# Single and paired swaps in an antibody Fv against a bacterial secondary thiamine-phosphate synthase enzyme

The target was the secondary thiamine-phosphate synthase enzyme from Bacteria.

Target sequence: MEYLLKTKQEQEFIDITALVRETVRKNNVKDGMAVIFIPHTTAGVTINENADPDVVEDILAGLNKAFPRQNGYLHIEGNSHAHIKASLMGSSCNVIIENRELKLGTWQGIYFCEFDGPRNRKVYIKVFRYI

Starting binder, an antibody Fv with heavy chain (HC) and light chain (LC), each numbered sequentially: VH: EVKLEESGGGLVQPGGSMKLSCAASGFTFKSREMDWVRQSPEKGLEWVAEIDDPESGGAIHYAESVKGRFTVSRDDSKSSVYLQMNSLRAEDTGIYYCSGANELYWGQGTLVTVSA VL: QVVLTQSPGIMSASPGEKVTITCSASSSVFNFYWFQQKPGTSPKLWIYSTSKLASGVPARFRGSGSGTSYSLTISRMEAEDAATYYCQQLQSYPLTFGGGTKLEIK

Here is the predicted structure of the unmutated complex.
Amino acid sequence: MEYLLKTKQEQEFIDITALVRETVRKNNVKDGMAVIFIPHTTAGVTINENADPDVVEDILAGLNKAFPRQNGYLHIEGNSHAHIKASLMGSSCNVIIENRELKLGTWQGIYFCEFDGPRNRKVYIKVFRYI
Amino acid sequence: EVKLEESGGGLVQPGGSMKLSCAASGFTFKSREMDWVRQSPEKGLEWVAEIDDPESGGAIHYAESVKGRFTVSRDDSKSSVYLQMNSLRAEDTGIYYCSGANELYWGQGTLVTVSA
Amino acid sequence: QVVLTQSPGIMSASPGEKVTITCSASSSVFNFYWFQQKPGTSPKLWIYSTSKLASGVPARFRGSGSGTSYSLTISRMEAEDAATYYCQQLQSYPLTFGGGTKLEIK
């Protein structure tokens, strides 16, 4: 399934855990795997704490310190920091489905990570059932 | 300062054609999607069309009510987006807004009146 | 298509009153958006991603909700808050708006 995310900030994390759960429900999968793929070079996906919003703020602050917008980069578009940050998050993640539930830890959520917004972004969620 | 300025509205007869333009400044136009949204007393705000930036693949979407009659386009060298409206109907009457960067920015609107 | 139904269509509030405007969706949506429009002006993004305030929006505004039920709340009404408010979903094409809620000051 392909989903549209319309981002509103230059950098933001969007908790898509509910979207992944809904996709699993719609496909009626008891046991299997959900694959989340981000088809963008300046956005990514990661699994991290979604209970305390300060965690996301601290992640962005740390990434901005390590990879500032200006740093003598060669890319003419001027967004090399976003390409680096997206590469560090990764473009996909896999989550085990068991008894119709995502096998996430208590504090884990699935984040879409925007580094060069606001933009229209795609998220692919494929659900595979065990035979 | 972000500015979106629509032009090209006016009075047109049913079945006629009209082209709207929107000039943008103050943001990186070529890397942002642009939308047309219209407003009438009967329907309120109604999304009309969207054109994505070329780097994102340039996808185009239309509201069902205008599909086949309206064509959205963009010229990134002029930082402009256009709406070609054909086979106009009375229900197309309204204020047409140009909107960009996922509806973060809005123009002031241009009035289109379709009347015999 | 996802149909959005706003309630109420028109309401009045005195300065300092709490205001709640609701929007219901015909099917579950992931995120929700609100716009403010004053007479003779274009709409302005007011709340995005259900609960995040757009730049320049006063802290007395709050967005909340999930699934098919969403709301915009003003903790203390001020005269400048008199406007029409529209909800919007951006999850699927066609993108759709609610019918609007005209909020008047007493």

The structures and binding effects described here, plausible as they may be, were all computed, and none was measured.

1. The first variant carried LC S49→K, in CDR-L2. Probably, this swap left the binder holding the target far less tightly, so the starting design remained the current lead. S49 had only a slight contact with target E12. The replacement lysine could not be placed with confidence, so the contacts do not explain the loss. A long, charged side chain may simply have suited this spot less well than a small one, even with an acid nearby.

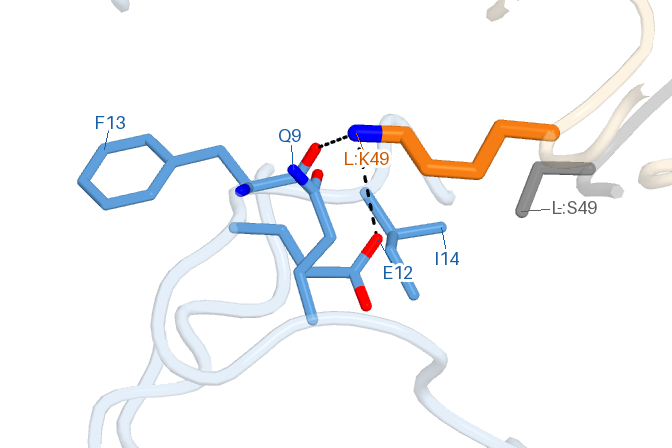
Close-up of LC S49→K, with the old side chain in gray, the new one in orange and target residues Q9, E12, F13 and I14 in blue. Each close-up shows one of several predicted models, with close polar atoms joined by dashes; a bond that most other predictions lack is treated as absent in the text.

2. The HC S31→A variant, altered in CDR-H1, was predicted to engage the target about as strongly as the current lead did, and the lead was kept. S31 had touched target R119 only lightly. A31 was modelled with a hydrogen bond from its own backbone to R119, a contact that does not depend on the side chain. That may be why losing the serine hydroxyl cost little.

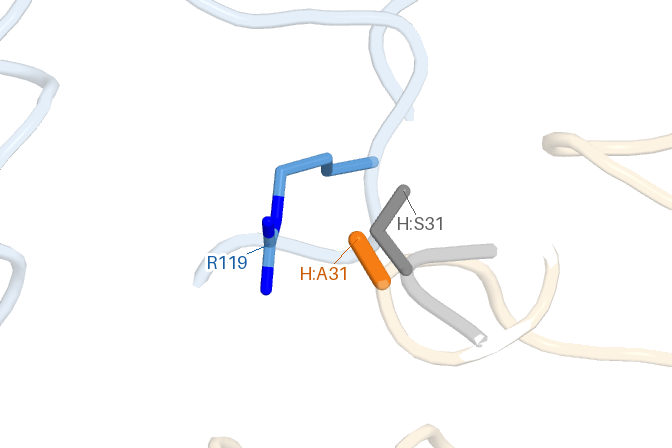
Close-up of HC S31→A with target residue R119.

3. The next variant paired LC N31→Y in CDR-L1 with LC L90→E in CDR-L3. Together, the swaps were predicted to favor binding strongly, and both were carried into a new lead. N31 had barely met target I14, whereas Y31 lay against L5 and I14 and its side chain hydrogen-bonded to the backbone of D15. E90 kept L90's contact with target K6 and added a salt bridge to K8. Nearby, LC F30 moved off L5 and onto E22. An aromatic ring on a greasy patch and an acid among lysines are both sensible chemistry, but the pair was not separated, so neither swap can claim the gain.

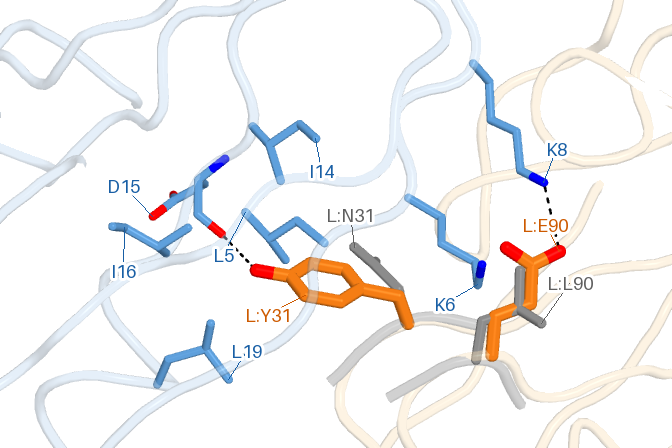
Close-up of LC N31→Y and LC L90→E with target residues L5, K6, K8, I14, D15, I16 and L19.

4. Introducing HC S56→N, in CDR-H2, into the new lead left its predicted affinity for the target about the same, and the swap was not kept. The S56 side chain had hydrogen-bonded to target R119; N56 instead reached the backbone of N120. One polar side chain replaced another and one hydrogen bond was exchanged for another, which probably accounts for the even result.

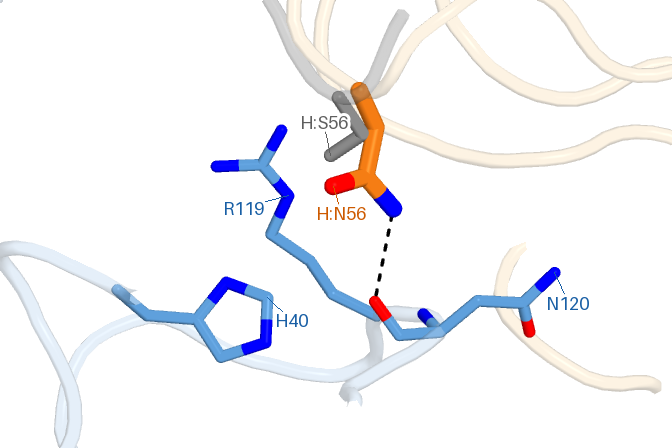
Close-up of HC S56→N with target residues H40, R119 and N120.

5. Flag on HC D52→S / LC Y33→W, in CDR-H2 and CDR-L1: a large affinity loss was predicted, and the lead stood. S52 kept only a faint contact with target N120, against which D52 had rested. W33 still covered target K8, as Y33 had. Elsewhere, HC R32 lost its contact with R119, as did HC S56 its hydrogen bond there, and LC Y93 lost one to K6. The shorter serine may have weakened the heavy-chain side, but this variant could not divide the loss between its two swaps.

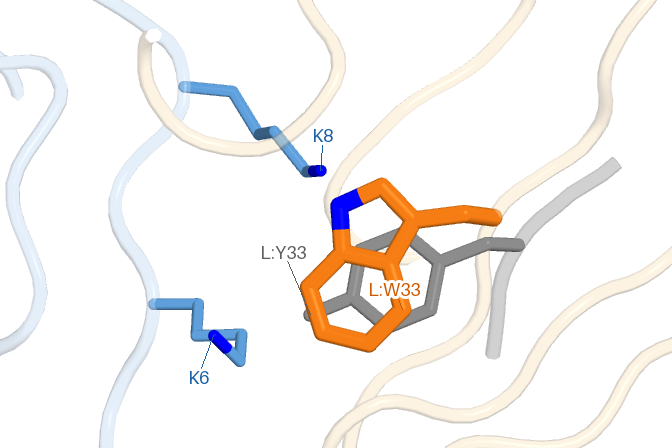
Close-up of LC Y33→W with target residues K6 and K8.

6. Probably, HC E55→D, in CDR-H2, left the binder holding the target about as tightly as before, and the current lead was unchanged. In that lead, E55 sat near target E77, a like charge, and D55 did the same. The swap shortened the side chain but preserved its negative charge, so the electrostatic setting was likely much the same.

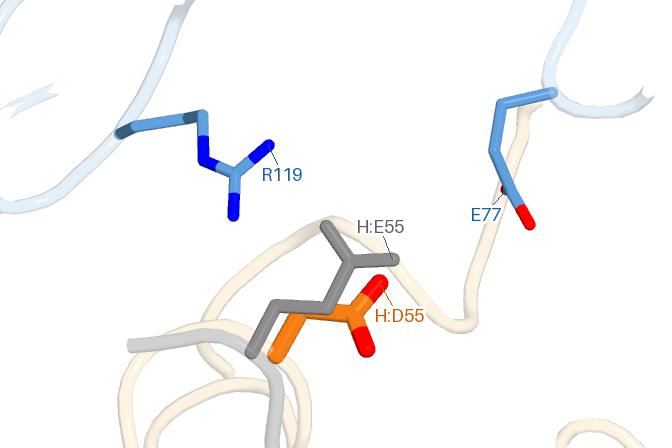
Close-up of HC E55→D with target residues E77 and R119.

7. The HC A101→V / LC Y48→W variant, altered in CDR-H3 and at a light-chain framework position, was predicted to engage the target less strongly than the current lead, which was retained. V101 still rested against target P118. W48 kept Y48's contacts with K8 and Q9 and added E12, but lost the hydrogen bond to Q9, as expected without the tyrosine hydroxyl. Contacts from HC R32 to R119, LC K52 to the backbone of F13 and LC Y93 to K6 also disappeared. The share of each swap is unknown.

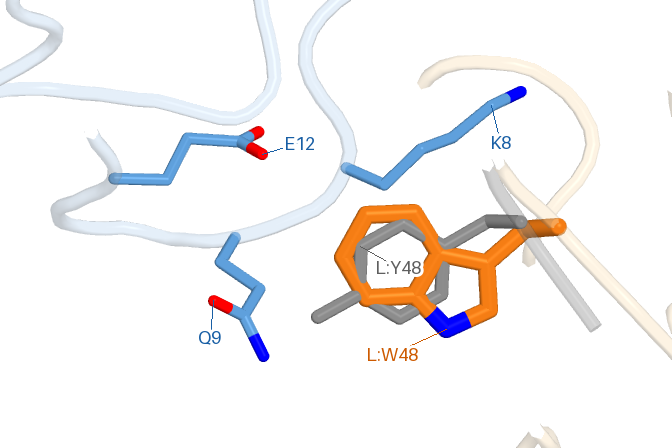
Close-up of LC Y48→W with target residues K8, Q9 and E12.

8. HC A101→Y / LC Y31→D, in CDR-H3 and CDR-L1, was predicted to disfavor binding, and neither swap was adopted. Y101 stayed against target P118. D31, however, held no steady contact, giving up Y31's place on L5 and I14 and its hydrogen bond to the backbone of D15. LC F30 shifted onto L5, I14 and I16, leaving A18 and E22. A small acid is a poor match for a greasy patch, which may have contributed, although the larger residue at HC 101 could also have mattered.

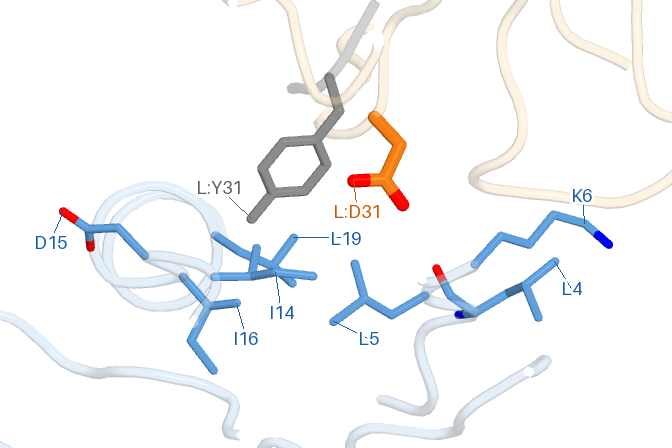
Close-up of LC Y31→D with target residues L4, L5, K6, I14, D15, I16 and L19.

9. Introducing HC E33→P, in CDR-H1, into the binder increased its predicted affinity for the target, and P33 joined Y31 and E90 in the current lead. P33 rested against target N120 just as E33 had. Around it, the HC R32 side chain gained a hydrogen bond to the backbone of D116, and HC N102 gained one to N120. E33 had shown no basic partner on the target, so removing its charge may have cost nothing while the neighboring contacts improved.

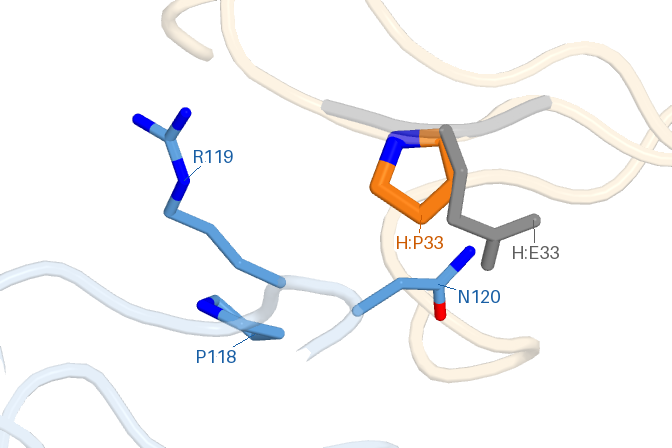
Close-up of HC E33→P with target residues P118, R119 and N120.

10. Flag on HC L104→P / LC Y33→K, in CDR-H3 and CDR-L1: a large affinity loss was predicted, and the lead with P33 was kept. L104 had only grazed target K8 and P118, and P104 held no steady contact. K33 still lay against K8, but now with like charges close together, a probable source of repulsion. HC R32 also lost its hydrogen bonds to the backbones of D116 and G117. The two swaps were not tested apart.

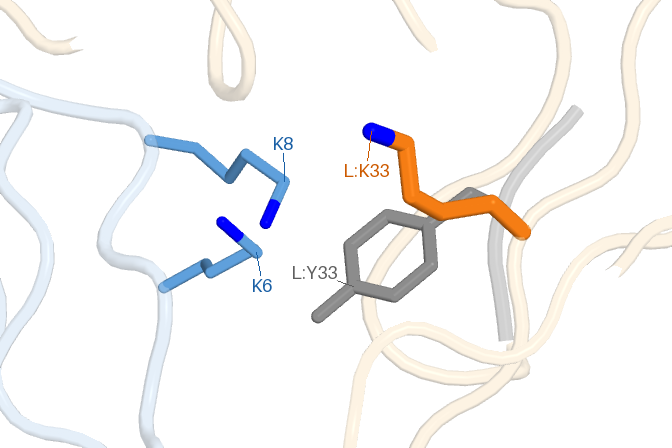
Close-up of LC Y33→K with target residues K6 and K8.

11. Probably, HC T28→N / HC D53→E, in CDR-H1 and CDR-H2, left the binder holding the target about as tightly, and the lead did not change. Neither T28 nor N28 had a steady contact. E53 preserved D53's salt bridge with target R119, as its matching charge would suggest. A salt bridge between HC K30 and target E77 was lost, with no clear predicted cost.

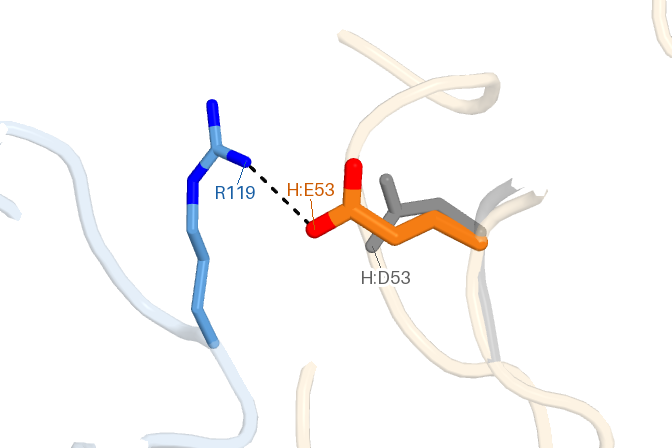
Close-up of HC D53→E with target residue R119.

12. The HC N102→T variant, altered in CDR-H3, was predicted to engage the target about as strongly as the current lead, which stayed in place. N102 had touched K6 and K8 and hydrogen-bonded to N120 and to the backbones of T7 and R119. T102 gave up the bonds to N120 and R119 but kept the one to T7, along with its own backbone's bond to K8, and now lay against K6, P118 and R119. These retained and new contacts may have offset the losses.

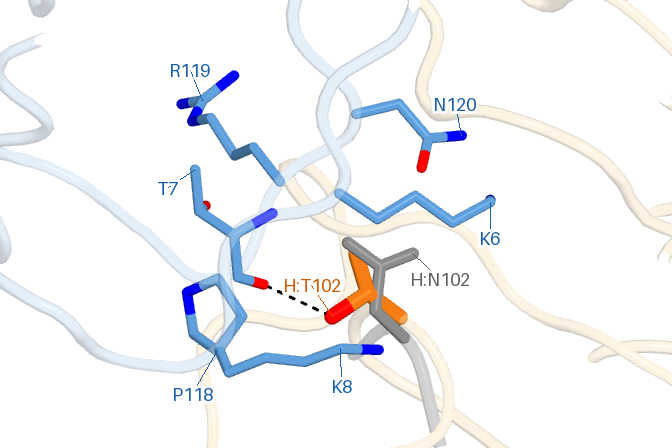
Close-up of HC N102→T with target residues K6, T7, K8, P118, R119 and N120.

13. LC Y33→W, in CDR-L1, now tested alone, was predicted to disfavor binding, and Y33 was retained. Both rings lay against target K8, so the listed contacts do not explain the loss. The bulkier tryptophan may have fitted less comfortably. This result makes W33 a likely contributor to the loss in paragraph 5, though that test used an earlier lead.

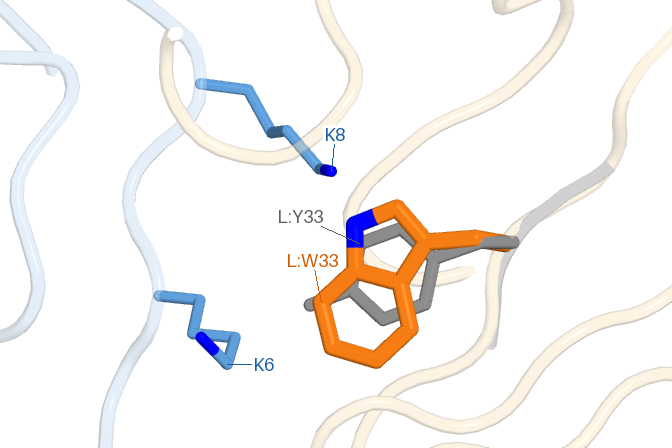
Close-up of LC Y33→W, tested alone, with target residues K6 and K8.

14. Introducing HC D52→E, in CDR-H2, into the binder left its predicted affinity about the same, and D52 was kept. D52 had rested against target N120; E52 formed a hydrogen bond to it. LC Y48 lost its hydrogen bond to Q9. Keeping an acid here probably preserved what mattered at this position.

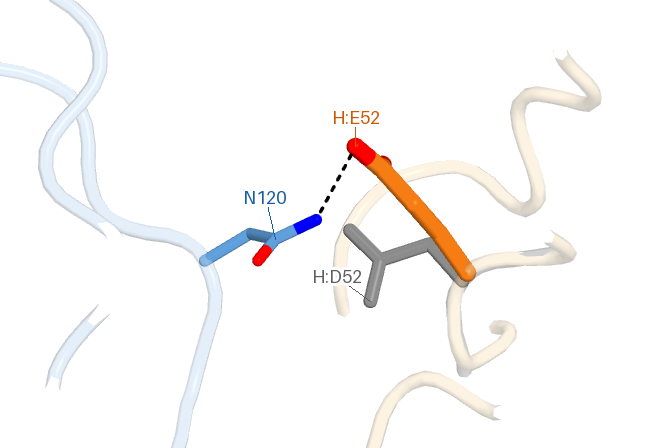
Close-up of HC D52→E with target residue N120.

15. Flag on HC D53→E / HC S56→N, both in CDR-H2: probably no real change in affinity, and neither swap was carried forward. E53 again kept the salt bridge with target R119, and N56 again exchanged S56's hydrogen bond to R119 for one to the backbone of N120. The LC Y48 bond to Q9 was lost. Conserved charge at one position and conserved polarity at the other fit the neutral prediction.

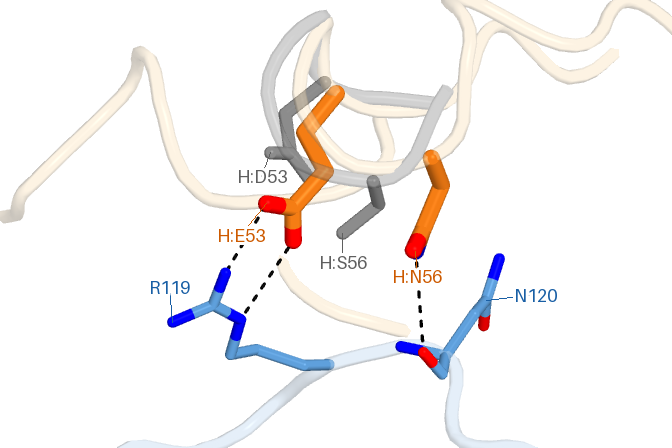
Close-up of HC S56→N and HC D53→E with target residues R119 and N120.

16. Probably, HC D52→Q / HC A101→Y, in CDR-H2 and CDR-H3, left the binder holding the target far less tightly, and the lead was not replaced. Q52 barely reached target N120, and Y101 remained against P118. HC R32 lost its contact with P118 and its hydrogen bond to the backbone of D116, while LC Y93 lost its bond to K6. Loss of the acid or the added bulk at 101 could be responsible; the pair does not say which.

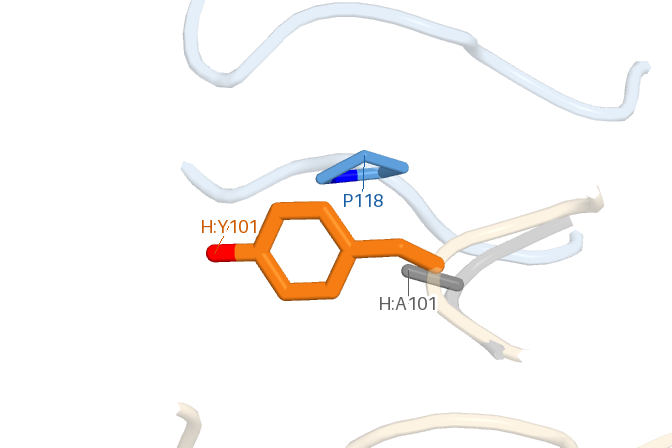
Close-up of HC A101→Y with target residue P118.

The best design overall was therefore the variant from paragraph 9, which differed from the start by LC N31→Y, LC L90→E and HC E33→P and was predicted to bind far more strongly.

Final binder: VH: EVKLEESGGGLVQPGGSMKLSCAASGFTFKSRPMDWVRQSPEKGLEWVAEIDDPESGGAIHYAESVKGRFTVSRDDSKSSVYLQMNSLRAEDTGIYYCSGANELYWGQGTLVTVSA VL: QVVLTQSPGIMSASPGEKVTITCSASSSVFYFYWFQQKPGTSPKLWIYSTSKLASGVPARFRGSGSGTSYSLTISRMEAEDAATYYCQQEQSYPLTFGGGTKLEIK

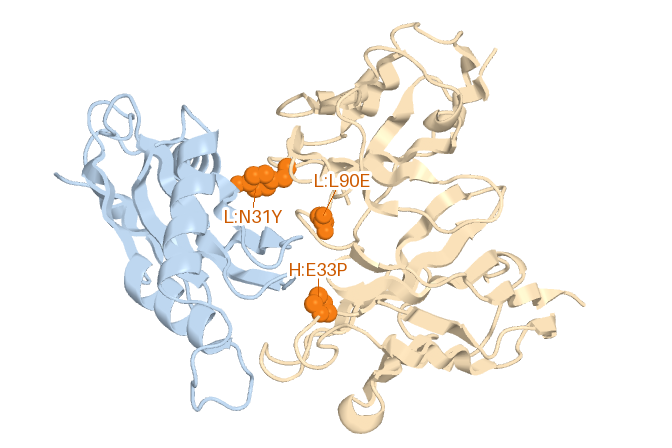
The whole final complex, with the target in pale blue, the binder in pale orange and the side chains that differ from the start as orange spheres.

**What this target wants from a binder**

The predictions favor a binder that matches two kinds of surface. Target L5, I14 and L19 form a greasy patch that suits an aromatic residue at LC 31, with tyrosine also reaching the backbone of D15. Target K6, K8 and R119 are basic and suit acids: E90 on the light chain, and E50, D53 and E103 on the heavy chain. The support for Y31 and E90 comes from a joint test, and E50 and E103 were never varied.

Proline at HC 33 was favored on its own. Tyrosine was favored at LC 33, where tryptophan alone was worse and lysine, in a pair, accompanied a large loss. An acid looks preferable at HC 52: glutamate was neutral, while serine and glutamine appeared only in losing pairs.

Several positions looked tolerant: alanine at HC 31, aspartate at HC 55, asparagine at HC 56 and threonine at HC 102 changed little, as did glutamate at HC 53 in two pairs.

The predictions advise against lysine at LC 49. They also urge caution with residues larger than alanine at HC 101, with tryptophan at LC 48 and with proline at HC 104, although each of these was tried only alongside another swap.